The target is a YlxR family protein from Actinomycetes, with the sequence: MSGRTHGGACPERMCVGCRERAAKSDLLRIVRIGDECVPDDRGTLPGRGAYVHPAVVCLDQAVRRRAFSRALRSEGPLDTAALRLRVQRAAEQDE

The binding site spans strands, neighbouring loops and one face of a helix near the C-terminus. The binder is a nanobody (VHH), with the starting sequence: EVQLVESGGGLVQPGGSLRLSCAASGFRFSGYFMSWVRQAPGKGLEWIGVITLNGWAYYNPSLKSLVTISRDNSKNTLYLQMNSLRAEDTATYYCARVPSPIDFGDISGMDIWGQGTTVTVSS

In silico complex, binder last:
């Protein structure tokens, strides 16, 4: 597809839920703030990031695999309530 | 029925401090990120910061040293502590509910706003 002038035209990341690679623009970046996973829709929050499809299936898989704590270097469990709310809102706006 | 009501505004001298409160009702306060936004006379809205469900706050970098956001989920109340106030901090201060998705700094995504409380910093 035309329209890109640099190698960053299609950066990819791995979804920590399903472990499939996807364009970064199709994934939700997540950072750790305190003991919470916080969605970073603008990509501007500082710190280490992890990526997940904004879908309940991938979120559930990441929680089951403890992927957020591992990817975000947390020694304890991370609260995913904010992330789940973000994903639920995206699903409701599919109309 | 969903309401946010700010209080605590008023006249304060330069260098002074002020704590604003925002009382929430009609929704489950503990399930929402909350934000403070201000509007100086004749200017646009300026985002101050946002606070997570568990009380972790993230701030507009230009205001970070001047403000502290906190919440008390048991009282359904959001707070803004302001210190070392200057004339340019004169504004109407609003609290706002941040639904999902969460966009730090994106005011257009906030769905419920209070009426505002006015802070005037003047000698």
């Amino acid at each position: 597809m035309s329209g890109r002038t640099h190698g960053g035209a299609c950066p990819e990341r791995m979804c920590v839920g399903c472990r499939e690679r996807a364009a970064k623009s199709d994934l939700l970046r997540i950072v750790r703030i305190g003991d919470e996973c916080v969605p970073d829709d603008r990509g501007t929050l500082p710190g280490r990031g992890a990526y997940v499809h904004p879908a309940v299936v991938c979120l559930d898989q990441a929680v089951r695999r403890r992927a957020f704590s591992r990817a975000l270097r947390s020694e304890g469990p991370l609260d995913t309530a904010a992330l789940r709310l973000r994903v639920q809102r995206a699903a409701e706006q599919d109309e | 029925e969903v309401q946010l009501v700010e209080s605590g505004g008023g006249l304060v001298q330069p260098g002074g401090s002020l704590r604003l409160s925002c009382a929430a009702s009609g929704f489950r306060f503990s399930g929402y990120f909350m934000s403070w936004v201000r509007q100086a006379p004749g200017k646009g809205l300026e985002w101050i910061g946002v606070i997570t469900l568990n009380g972790w706050a993230y701030y507009n970098p230009s205001l970070k040293s001047l403000v502290t956001i906190s919440r008390d989920n048991s009282k359904n109340t959001l707070y803004l502590q302001m210190n070392s106030l200057r004339a340019e901090d004169t504004a109407t201060y609003y609290c706002a509910r941040v639904p999902s998705p969460i966009d730090f700094g994106d005011i257009s995504g906030m769905d419920i706003w209070g009426q505002g409380t006015t802070v005037t910093v003047s000698s």

Residues are numbered sequentially along each chain, not by an antibody scheme. On the target, the site comprises strand residues Ile33, Glu36, Val38 and Pro39; loop residues Gly34, Asp35, Asp41, Arg42, Thr44, Leu45, Pro46 and Asp79; and helix residues Ala81, Ala82, Leu85 and Arg89. All structures and outcomes here are model predictions, not experimental results. Each step edits the nanobody and compares the variant with the baseline, the best design up to that point.

Step 1 combines Leu53 to Tyr in CDR2 with Ser100 to Arg in CDR3. Leu53 makes a backbone hydrogen bond to target Glu36 and rests against target Ala81, while Ser100 only grazes target Arg86. The double change is predicted to hurt binding severely, and no reliable pose emerges. Tyrosine may be too bulky for the space beside the helix, but the effects of the two edits cannot be separated.

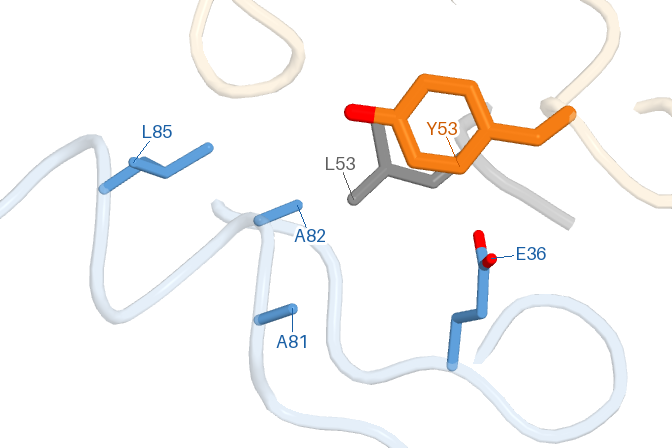
Leu53 to Tyr, with the old side chain in gray, the new one in orange, and target Glu36, Ala81, Ala82 and Leu85 in blue. Here and below, any dashes link polar atoms that lie close in one sampled model; a bond that most other predictions lack is treated as absent in the text.

Step 2 changes Gly31 to Asn in CDR1, where the glycine lightly brushes target Leu85. As far as predicted binding goes, the edit is beneficial. Asn31 packs against Leu85 and makes a backbone hydrogen bond to target Arg89, and binder Asn54 gains a hydrogen bond to target Glu36. A side chain here probably covers helix surface that glycine leaves bare. Asn31 enters the baseline.

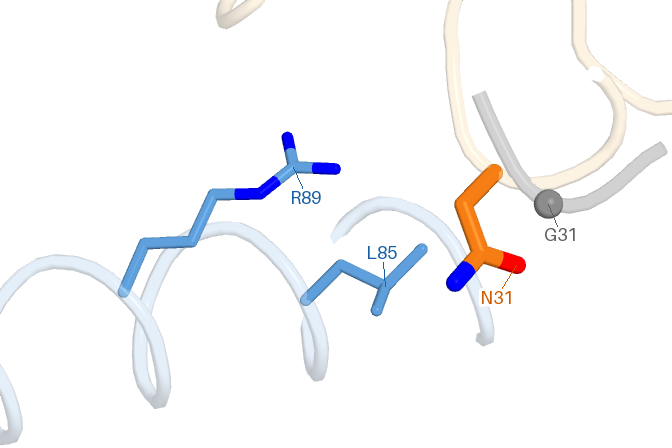
Gly31 to Asn, beside target Leu85 and Arg89.

Step 3 pairs Asn31 to Asp with Thr52 to Arg. Asn31 contacts target Leu85 and Arg89, and Thr52, in CDR2, both lies against target Glu36 and hydrogen-bonds to it. The expected effect on affinity is strongly detrimental, and the model cannot place the variant with confidence. Although arginine complements glutamate in charge, it may not fit where a compact threonine sits. Asp31 could also contribute.

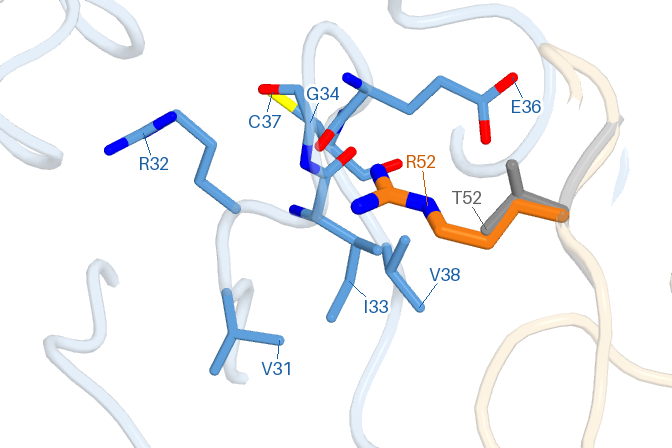
Thr52 to Arg, overlaid on the baseline pose near target Ile33, Gly34, Glu36 and Val38.

Step 4 makes the edits Asn31 to Glu and Tyr58 to Asp. Asn31 again starts against target Leu85 and Arg89, while Tyr58, in CDR2, leans on target Pro46. The computed outcome for engagement of the target is a loss. Glu31 keeps both contacts and adds a salt bridge to Arg89, but Asp58 has no stable partner. Binder Asn54 also loses its hydrogen bonds to target Glu36, and binder Trp56 its bond to target Asp35. The weakened CDR2 contacts seem to outweigh the salt bridge, whichever edit is responsible.

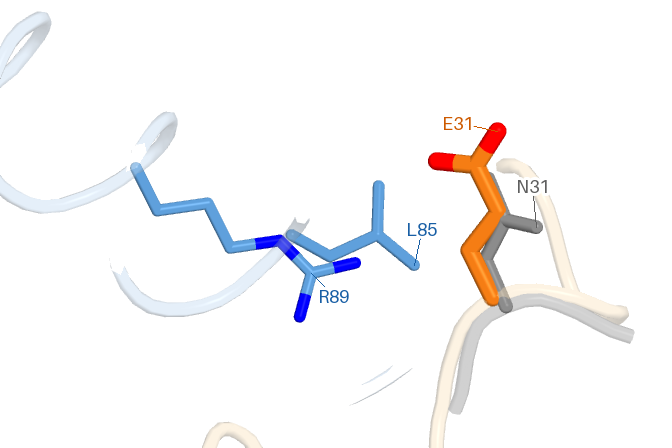
Asn31 to Glu, with target Leu85 and Arg89.

Step 5 changes Asn54 to Ile in CDR2. The asparagine hydrogen-bonds to target Asp35, Glu36 and Asp79, and also meets Glu36 through packing and a backbone hydrogen bond. The change is predicted to hurt binding greatly, leaving no dependable pose. Isoleucine has no side-chain hydrogen-bond donor, so it probably crowds these carboxylates without satisfying them.

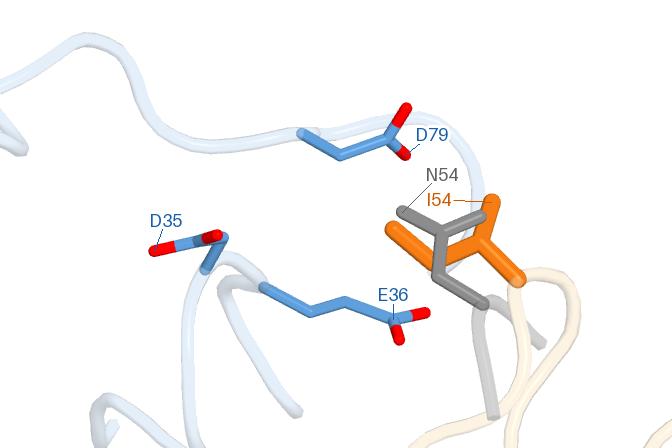
Asn54 to Ile, among target Asp35, Glu36 and Asp79.

Step 6 changes Trp56 to Arg. This CDR2 tryptophan lies along target Ile33, Gly34, Asp35 and Glu36 and hydrogen-bonds to Asp35. For modelled binding to the target, the edit is highly detrimental, and the placement of the nanobody becomes uncertain. A flexible, positive side chain apparently cannot replace the broad indole ring, even next to acidic residues.

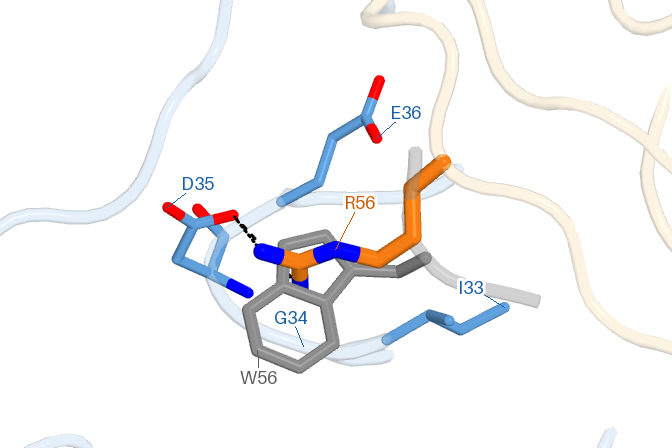
Trp56 to Arg, alongside target Ile33, Gly34, Asp35 and Glu36.

Step 7 combines Tyr32 to Lys in CDR1 with Thr52 to Gly. Tyr32 rests on target Arg89, and Thr52 packs against and hydrogen-bonds to target Glu36. The predicted effect on affinity is strongly detrimental, with no trustworthy model of the complex. Lysine brings like charge toward Arg89, and glycine removes the side chain that meets Glu36, so either edit could explain the result.

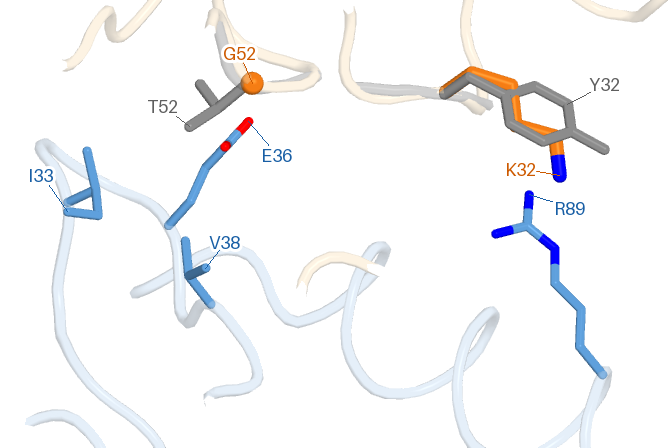
Tyr32 to Lys and Thr52 to Gly, overlaid on the baseline pose with target Ile33, Glu36, Val38 and Arg89.

Step 8 changes Pro101 to Leu in CDR3, where the proline sits against target Pro39. The modelled outcome for target engagement is an improvement. Leu101 packs against target Leu45 instead, and binder Phe104 trades contact with target Val38 for target Pro46. The longer aliphatic side chain, and perhaps the freer backbone, may let CDR3 settle onto this hydrophobic patch. Leu101 joins Asn31 in the baseline.

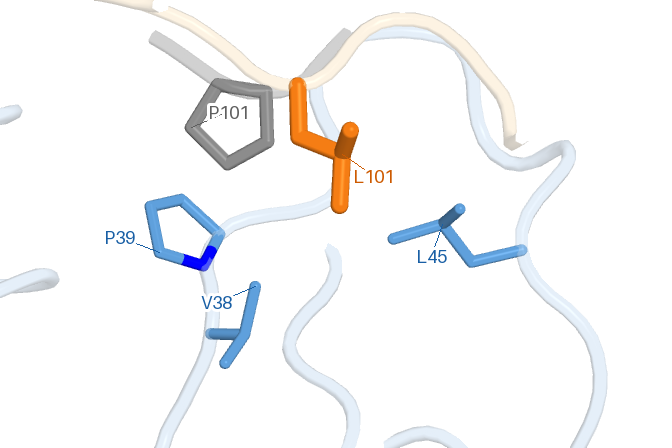
Pro101 to Leu, near target Val38, Pro39 and Leu45.

Step 9 changes Asp103 to Gly in CDR3. The aspartate hydrogen-bonds to target Thr44. The change is predicted to be about neutral for binding. Gly103 only skims target Thr44 and Leu45, which suggests that the lost bond is worth little, as is common when water competes for the same groups. The baseline keeps Asp103.

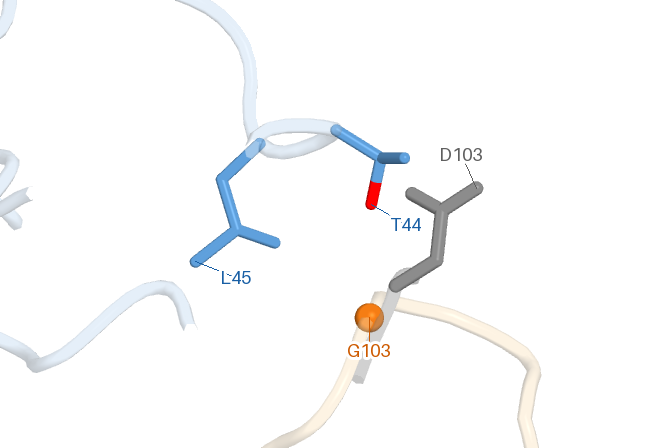
Asp103 to Gly, beside target Thr44 and Leu45.

Step 10 changes Phe104 to Met in CDR3. The phenyl ring packs against target Ile33, Leu45 and Pro46. As far as computed binding goes, the edit is detrimental. Met104 retains just a glancing contact with Leu45. Hydrophobicity alone seems insufficient, and the width of the ring is probably what bridges these residues.

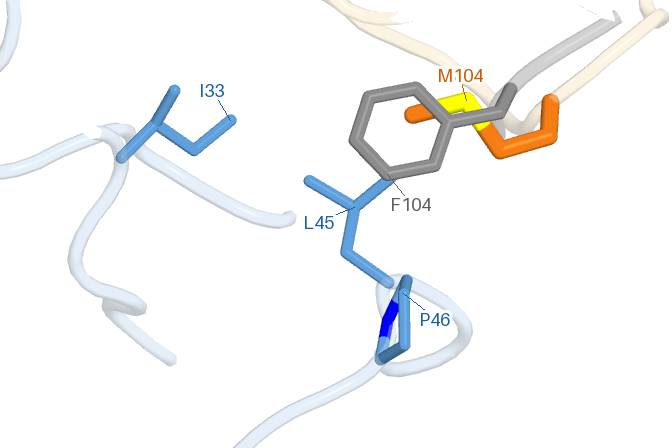
Phe104 to Met, with target Ile33, Leu45 and Pro46.

Step 11 changes Trp56 to Asn. In the current baseline, the tryptophan covers target Gly34 and hydrogen-bonds to target Asp35. The expected effect on affinity is severely detrimental, and no convincing pose is found. Asparagine, like arginine in step 6, can donate a hydrogen bond, so the size and shape of the indole probably matter beyond that bond.

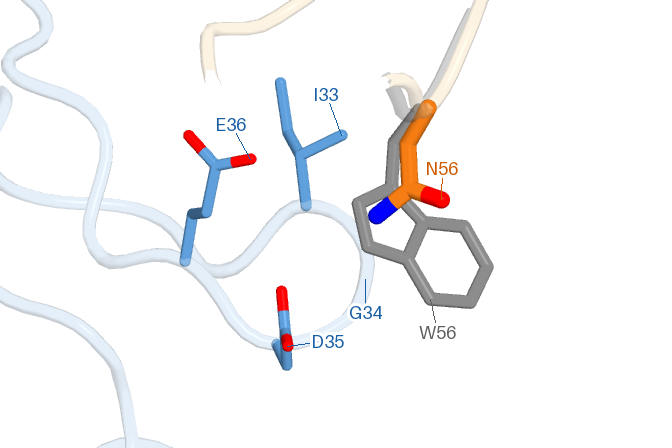
Trp56 to Asn, overlaid on the baseline pose with target Ile33, Gly34, Asp35 and Glu36.

Step 12 pairs Ile102 to Tyr with Asp103 to Gly, both in CDR3. Ile102 lies against target Arg42 and makes a backbone hydrogen bond to target Thr44, to which Asp103 also bonds. The predicted outcome for engagement of the target is an improvement. Tyr102 keeps the isoleucine's contacts and extends onto target Asp41, while Gly103 merely brushes target Thr44 and Leu45. Binder Ser108 gains a hydrogen bond to Arg42, and binder Ser100 loses one to Asp41. Since Gly103 alone is neutral in step 9, the tyrosine is the likelier cause, possibly helped by its flexible neighbour. Both edits enter the baseline.

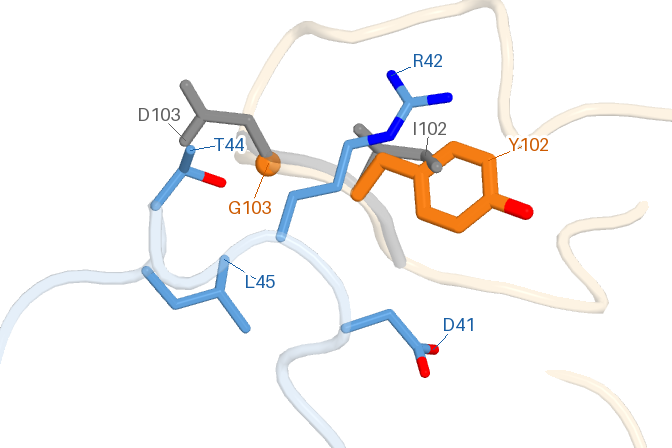
Ile102 to Tyr and Asp103 to Gly, with target Asp41, Arg42, Thr44 and Leu45.

Step 13 changes Asn54 to Arg. Here the asparagine hydrogen-bonds to target Asp35 and Asp79, with packing and a backbone hydrogen bond at target Glu36. The change is modelled as roughly neutral for binding. Arg54 preserves the Glu36 contacts and forms salt bridges with both aspartates while packing against them. Set beside the isoleucine of step 5, this suggests that the patch needs hydrogen-bond donors, with any gain from charge perhaps offset by the cost of shedding water. The baseline keeps Asn54.

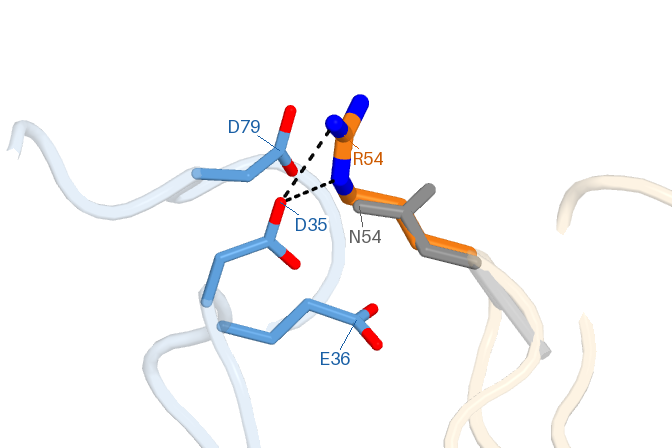
Asn54 to Arg, among target Asp35, Glu36 and Asp79.

Step 14 changes Tyr102 to His. The tyrosine rests on target Asp41 and Arg42 and has a backbone hydrogen bond to target Thr44. In terms of predicted binding, the edit is essentially neutral. His102 keeps the Arg42 and Thr44 contacts but not the one with Asp41, to which binder Ser100 bonds once more. A flat ring against the arginine may be the useful feature that both residues share. Tyr102 stays in the baseline.

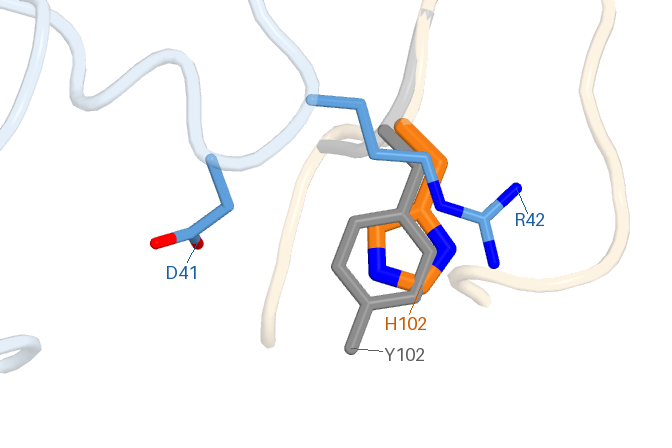
Tyr102 to His, next to target Asp41 and Arg42.

Step 15 combines Trp56 to His with Leu101 to Met. Trp56 covers target Gly34 and hydrogen-bonds to target Asp35, and Leu101 touches target Leu45. The computed effect on affinity is strongly detrimental. Yet both new residues keep those contacts, Met101 adds target Val38, and only the packing of binder Thr52 against target Ile33 disappears. The contacts do not explain so large a drop. The other variants at position 56 cast suspicion on the histidine, but neither edit is tested alone.

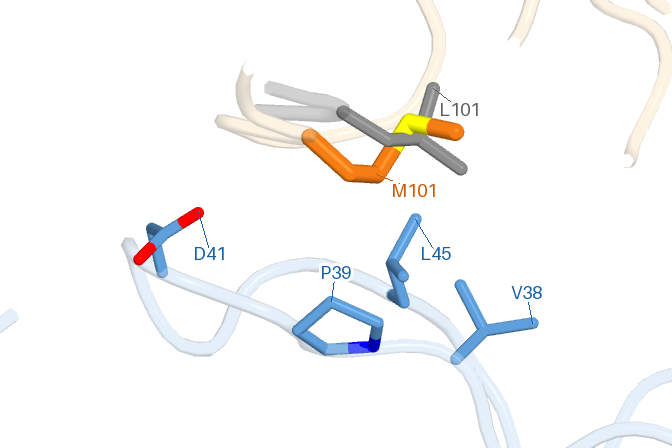
Leu101 to Met, with target Val38, Pro39, Asp41 and Leu45.

Step 16 changes Leu53 to Asn. The leucine makes a backbone hydrogen bond to target Glu36 and packs against target Ala81 and Ala82. The expected outcome for target engagement is a large loss. Asn53 keeps the backbone bond but loses both alanines, probably because a polar amide is a poor partner for their methyl groups.

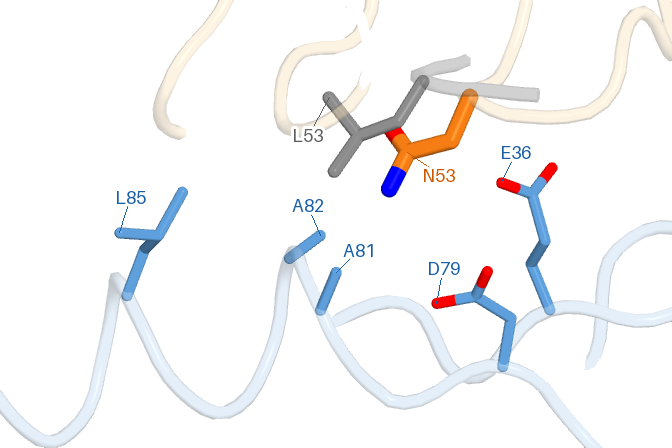
Leu53 to Asn, near target Glu36, Asp79, Ala81, Ala82 and Leu85.

The best design of the series is the variant from step 12, which carries Gly31 to Asn, Pro101 to Leu, Ile102 to Tyr and Asp103 to Gly. It ranks far above the starting design in predicted binding, and its interface is modelled with confidence. Its sequence is: EVQLVESGGGLVQPGGSLRLSCAASGFRFSNYFMSWVRQAPGKGLEWIGVITLNGWAYYNPSLKSLVTISRDNSKNTLYLQMNSLRAEDTATYYCARVPSLYGFGDISGMDIWGQGTTVTVSS

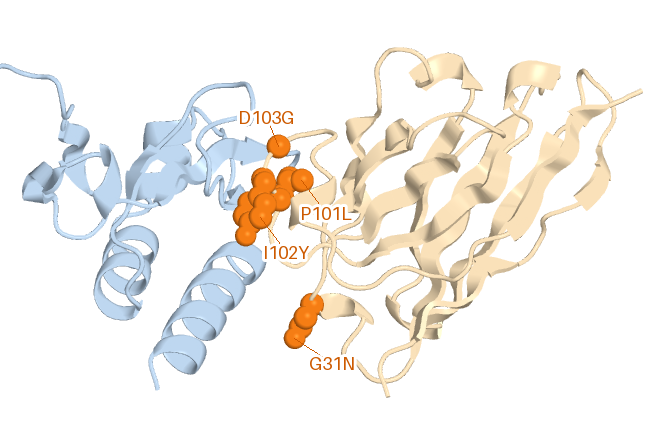
The whole final complex, with the target in pale blue, the binder in pale orange and the side chains that differ from the start as orange spheres.

The predictions favor a binder whose CDR2 fits closely along target residues 33 to 36. This means a compact Thr52 bonded to target Glu36, an aliphatic Leu53 on the helix alanines, a hydrogen-bond donor such as Asn or Arg at position 54 facing target Asp35 and Asp79, and Trp56 over target Gly34. In CDR1, they favor Asn over Gly at position 31, against target Leu85 and Arg89, while binder Phe33 covers target Val38 and Ala82.

In CDR3, they favor hydrophobic Leu101 and aromatic Phe104 around target Leu45, and a ring such as Tyr or His at position 102 against target Arg42. Position 103 can do without a side chain. Binder Asp106 and Ser108 also engage Arg42, and binder Pro99 makes a backbone hydrogen bond to target Arg89, although no step tests these positions.

The predictions disfavor a small polar residue at binder position 53, a hydrophobic one at 54, and the tested replacements of Trp56 and Phe104. Edits to binder Tyr32, Thr52, Tyr58 and Ser100 also warrant caution, though that evidence comes only from paired edits. Neither variant with an added salt bridge outranks its baseline, so the predictions appear to reward close packing and preserved hydrogen bonds more than extra charge pairing.